Q: What are the two sequences?

A: The target is a HEPN domain-containing protein from Selenomonas, possibly just one domain of it: MKQGSRFMNDKRKKLPEMETLRDIAERNLQAAENILRNYPNDDGMLNIVGYHLQQCIELALKHVLETHAVKYPRTHDIDDLLDLLPEACADDFTSVAQYARIISQLESRTRYIKGYRVKLETIKDVLVVAQLTMRRL

The starting binder is a nanobody, numbered sequentially along the chain rather than by an antibody scheme: EVQLQESGGGLVQAGGSLRLSCAASGSISSSDSMGWYRQAPGKQREVVAVILSNGNTLYVDSVKGRFTISRDNAKNTVYLQMNSLKPEDTAVYYCNVPWSTLGGDGEWGKGTLVTVSS

Predicted starting complex, target first:
């Protein structure tokens, strides 16, 4: 659970926000979960779920790269980020690697390809991958 | 609403085996992903194994090669075969859909206790 801001009576001063890419990844996972829960039979909303799942996994990988002081390009491609992982942690993300093309397509195709529909089964599998990824962080 | 009932736990000596069962009822699809989780005293609940809708399986590193998750869709039942048990496997074991927090009331069951003695 990420910490919200705490209000103090006579000490309400600007506090540094400590939100990390890990925290932002978690918000995207929560968004995906909430949308899927409320709209499981809406194909258009499933595309939105897919987008947030890709964002979750992308940001989680970027968080890992930052933790290891590895620079990365501005990219949405999951394979590009996986290629940058240190050998010591690459095995932790085997499930992401198995789905990397599908996850990358969830960002690129849901935004730009008219008529694209992601299958519910794909969404459920990628949701599991995202959940497991966040638990390893 | 999905109801999940875990069974098959017990006391076993290190090196032994147990097979856990998870009977699902309600409106669970035979193609849904299913998982086994465990919680040791004083620790957070952790994933143990997941079987995905396409049949692929995922395991936490500490159980790879020792535990096997499987599913019988006709019986709507998921199994966890636990071999070469170690004292650190002692925990209450739960089954659930991986997205159970999404259902709001998709609550954890009572679980089944596995105790592995040295």

Q: Where does the nanobody sit?

A: On a mostly helical surface, formed by target residues from E33 to P40, D91 to Y99 and L120 to R136. Binder CDR1 lies by target K124, CDR2 covers Y99, D125 and V128, and CDR3 reaches toward E33 and L36. All structures and outcomes here are computed, with effects on binding inferred from models of the complex rather than measured. Each variant is built on the best design so far, the incumbent, and compared with it.

Q: What does S to P at binder position 33 do?

A: It is predicted to strengthen binding, and becomes the incumbent. In CDR1, serine only grazes target K124, D125 and V128, whereas proline rests against them all. Its ring probably fills the space better and may stiffen the loop. Nearby, binder D32 packs against target K124, and binder N56 gains a hydrogen bond to target Q98.

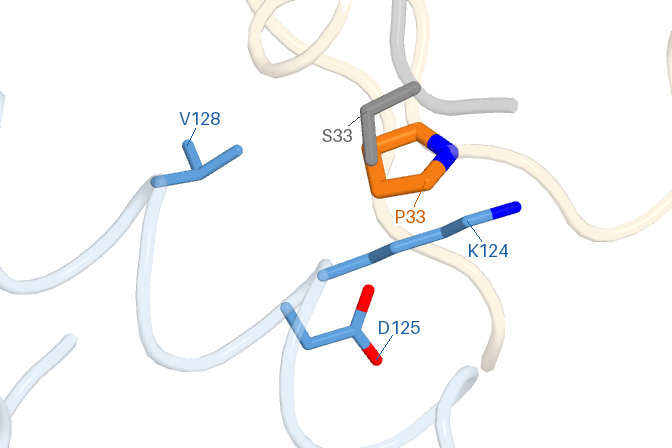
S to P at position 33 beside target K124, D125 and V128, with the old side chain gray, the new one orange and target residues blue. Here and below, any dashes link polar atoms that lie close in one sampled model; some don't hold up in repeat predictions, and the text doesn't count them.

Q: And W to Q at position 99, in CDR3?

A: The variant ranks about the same, so tryptophan stays. Glutamine leans on target K124 just as tryptophan does, which suggests that this contact does not require an aromatic ring. The backbone of binder Y59 also picks up a hydrogen bond to target R136.

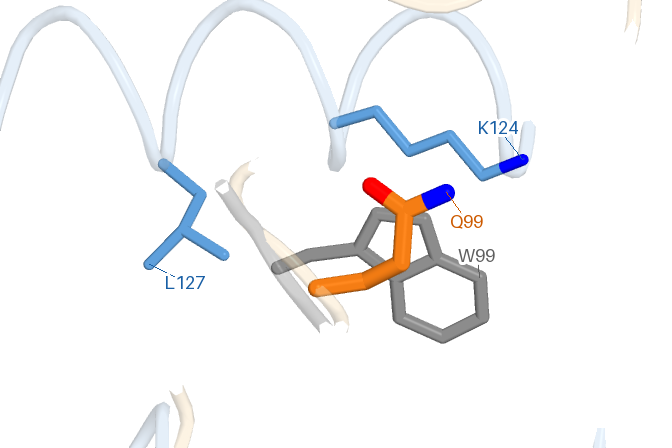
W to Q at position 99, with target K124 and L127.

Q: How does L to Y at position 52 fare?

A: The modelled interaction is essentially unchanged, and leucine is kept. Tyrosine preserves this CDR2 residue's packing on target Y99, D125 and V128, extends to V129 and hydrogen-bonds to S95. The backbone of binder T57 also bonds to target Q98. But binder D32 and V50 lose packing and N56 loses its hydrogen bond, so gains and losses may cancel.

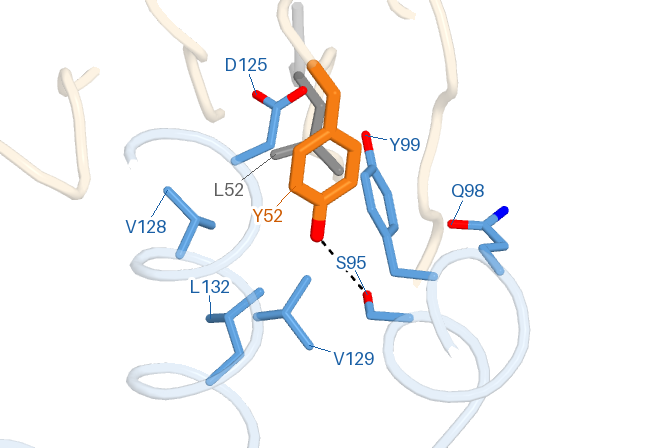
L to Y at position 52, among target S95, Q98, Y99, D125, V128, V129 and L132.

Q: What about N to S at position 56?

A: It scores level with the incumbent and is not adopted. Both small polar side chains can hydrogen-bond from CDR2 to target Q98, so serine simply takes over the role.

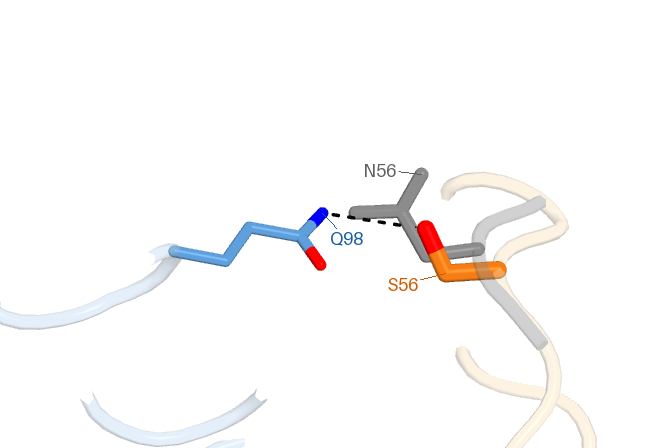
N to S at position 56, next to target Q98.

Q: What happens with G to L at position 103?

A: The variant ranks far better and is carried forward. Glycine at this CDR3 position has no consistent contact with the target, while leucine settles against P40, in a target loop. Covering that nonpolar ring with a hydrophobic side chain plausibly extends the interface where glycine has nothing to offer.

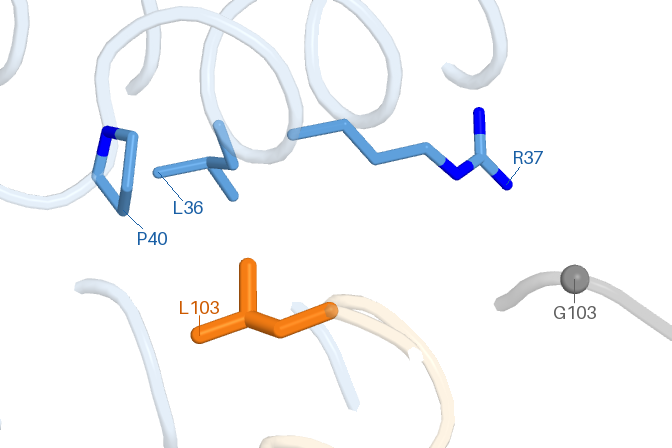
G to L at position 103 near target L36, R37 and P40, with the old binder overlaid on the new pose.

Q: And N to F at position 56?

A: The calculation has no real preference, so asparagine remains. In this comparison asparagine only brushes target Q98 and Y99, while phenylalanine lies across T94, S95 and Q98. Those polar residues may offer an aromatic ring little reward, and binder L52 also loses contact with target D125.

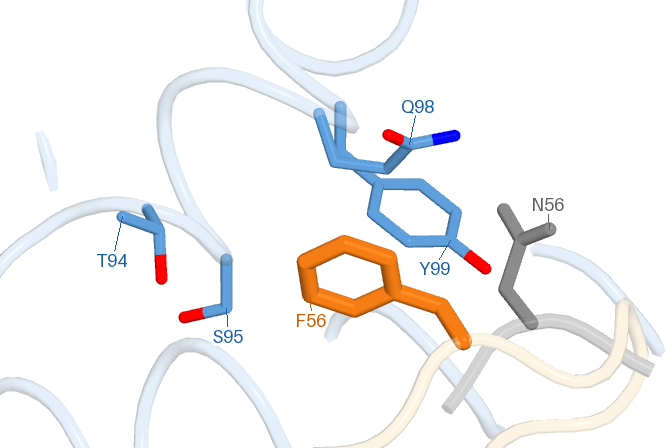
N to F at position 56, with target T94, S95, Q98 and Y99.

Q: What does L to V at position 102 do?

A: It is predicted to weaken binding, and is dropped. Leucine, in CDR3, packs against target E33, L36 and R37. Valine retains E33 and the backbone hydrogen bond to R37, but trades packing on L36 and R37 for L127. The shorter branch seems to fit less well, and new contacts from binder E46 and V60 to target R135 do not make up the difference.

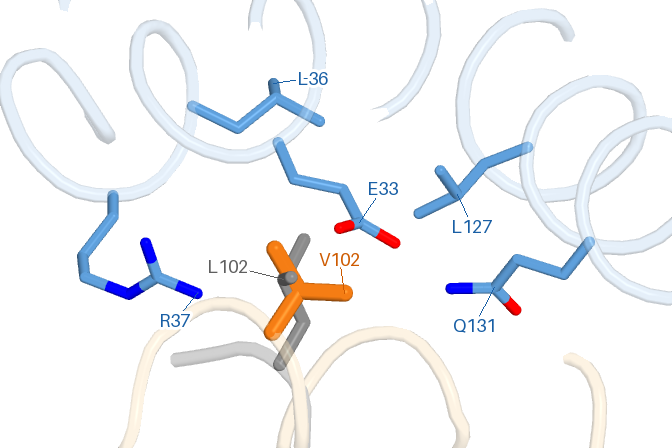
L to V at position 102, among target E33, L36, R37, L127 and Q131.

Q: And L to Q at the same position?

A: That scores far below the incumbent, so leucine stays. Glutamine hardly reaches target R37 and gives up leucine's packing and backbone hydrogen bond. Binder W99 also comes away from target L120, and binder L103 from target P40. A hydrophobic residue at 102 appears to hold this stretch of CDR3 in place.

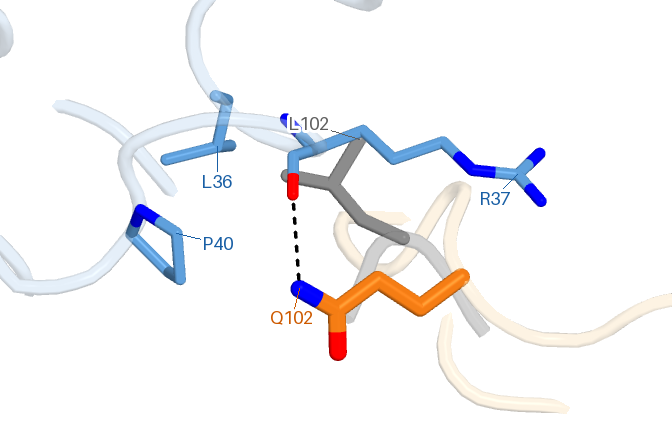
L to Q at position 102 near target L36, R37 and P40, with the old binder overlaid on the new pose.

Q: How does L to D at position 58, in CDR2, come out?

A: It is favored by the calculation and becomes the incumbent. Leucine just rests on target S95. Aspartate fits against T94, S95 and L132, hydrogen-bonds to the side chain and backbone of S95, and forms a salt bridge with R136. A carboxylate likely suits this spot because hydrogen-bond donors and a positive charge are both within reach. Binder P33 also packs on target D125, and binder V47 on target R135.

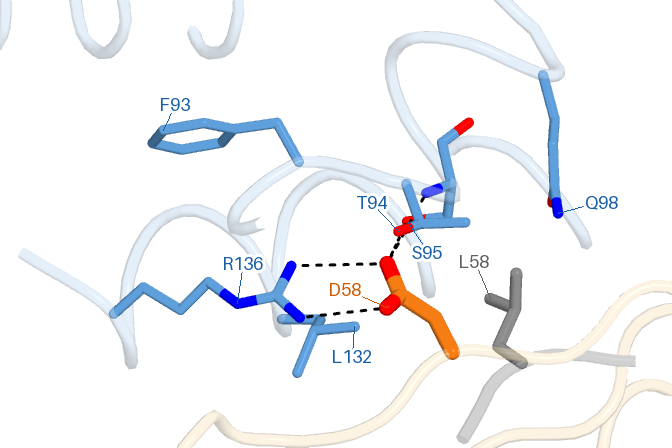
L to D at position 58, surrounded by target F93, T94, S95, Q98, L132 and R136.

Q: With D58 in place, what does L to V at position 102 do?

A: The modelled interaction gets weaker, and the swap is again discarded. Valine exchanges target L36 for L127, keeps E33 and makes a backbone hydrogen bond to R37. Binder L103 loses target P40, and binder P33 loses target D125. Valine misses L36 in both backgrounds, which points to leucine's reach as useful.

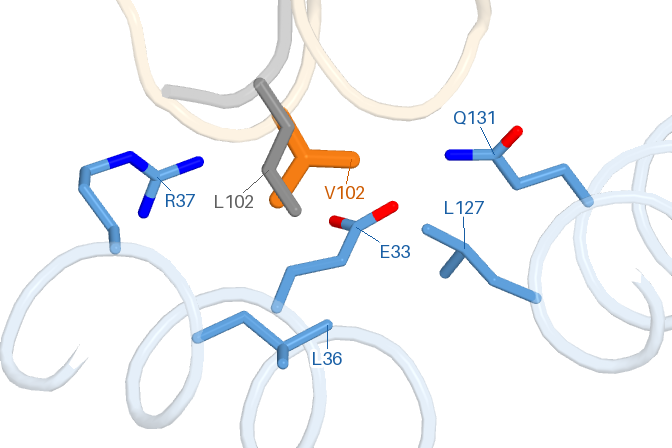
L to V at position 102, shown with target E33, L36, R37, L127 and Q131.

Q: What about P to S at position 33, restoring the starting residue?

A: It ranks far worse, so proline is retained. Serine hydrogen-bonds to target D125 but forfeits the packing on K124, D125 and V128, and binder D58 loses its bond to the backbone of target S95. New contacts elsewhere, including a salt bridge from binder K64 to target D92, do not compensate. Proline's shape seems more valuable here than a hydrogen bond.

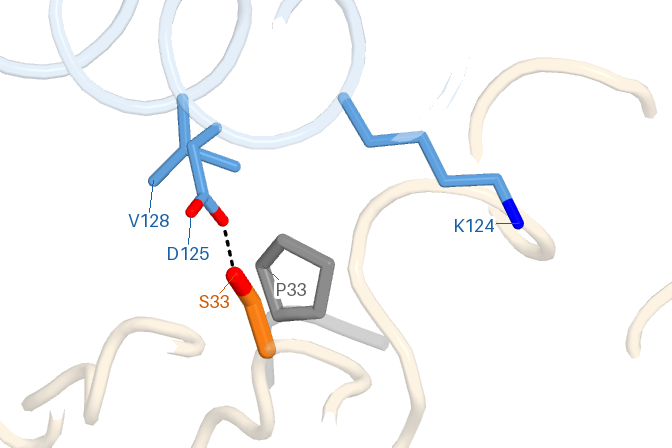
P to S at position 33, beside target K124, D125 and V128.

Q: And V to E at position 50?

A: The calculation disfavors it, and valine stays. Both residues pack from CDR2 onto target V128, and binder D32 even gains packing on target K124, so the contacts alone do not explain the drop. One possibility is the cost of burying a charge against a hydrophobic residue.

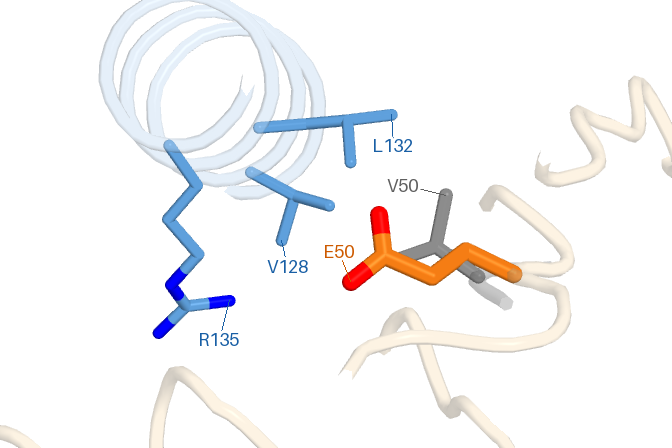
V to E at position 50, with target V128, L132 and R135.

Q: What comes of Y to F at position 59?

A: Predicted binding holds steady, and tyrosine is kept. This CDR2 residue hydrogen-bonds to target R136 through its backbone, so removing the side-chain hydroxyl leaves that link intact.

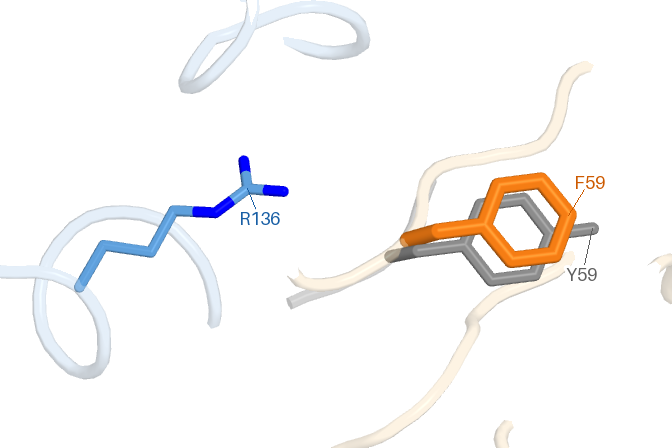
Y to F at position 59, next to target R136.

Q: And Y to E there?

A: It ranks alongside the incumbent and is not taken up. The backbone bond to target R136 persists, but glutamate makes no salt bridge with it. Binder R45, T57 and K64 gain hydrogen bonds to target R135, Q98 and T94 respectively, without evident benefit.

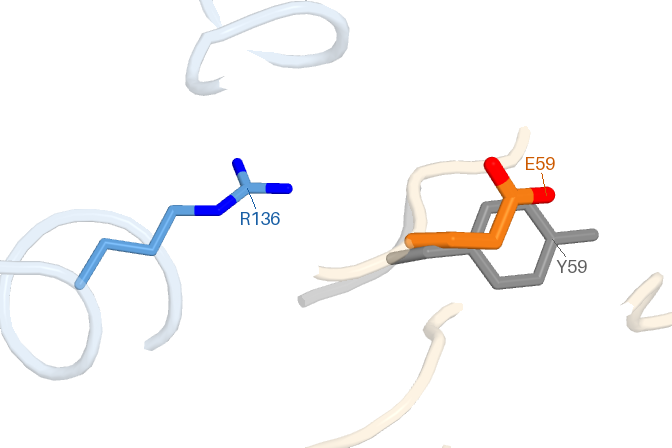
Y to E at position 59, next to target R136.

Q: What does N to D at position 56 do?

A: It scores about even, leaving the incumbent in place. Aspartate rests against target Q98 as asparagine does, and the backbone of binder T57 gains a hydrogen bond to that residue. Position 56 appears tolerant of polar, aromatic and acidic side chains alike.

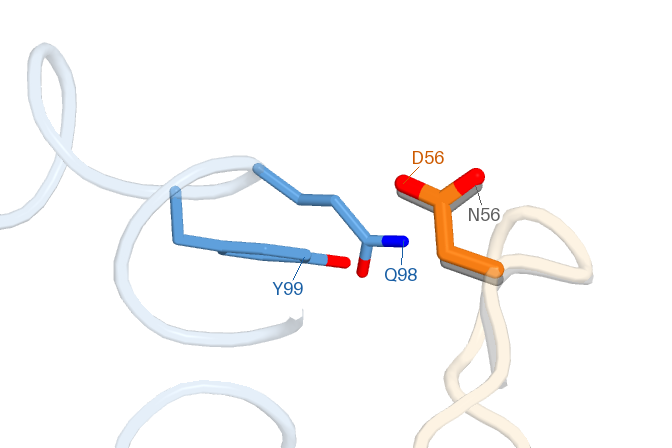
N to D at position 56, near target Q98 and Y99.

Q: Which design is best overall?

A: The one combining S to P at position 33, L to D at position 58 and G to L at position 103. It ranks far better than the start, and its interface is predicted with confidence: EVQLQESGGGLVQAGGSLRLSCAASGSISSSDPMGWYRQAPGKQREVVAVILSNGNTDYVDSVKGRFTISRDNAKNTVYLQMNSLKPEDTAVYYCNVPWSTLLGDGEWGKGTLVTVSS

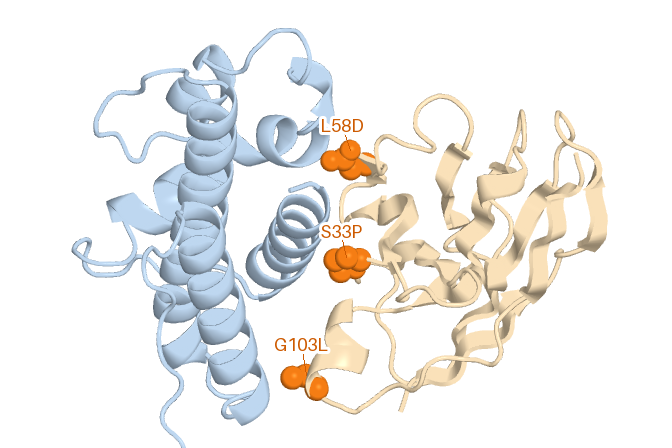
The final complex, with the target pale blue, the binder pale orange and side chains that differ from the start as orange spheres.

Q: So what does this target want from a binder?

A: The predictions favor proline at binder position 33 against target K124, D125 and V128, with valine at 50 also on V128. They favor leucines at 102 and 103 to cover target E33, L36 and P40, and aspartate at 58 to pair with target S95 and R136. Binder D32, S53 and N54 supply polar links to target K124, D125 and Y99 in the model, though no swap tests them.

Binder positions 52, 56, 59 and 99 tolerate the alternatives tried, and extra contacts alone do not ensure a better rank. The calculation argues against serine at 33, glutamate at 50, an empty glycine site at 103, and shortening the leucine at 102 or, especially, replacing it with polar glutamine.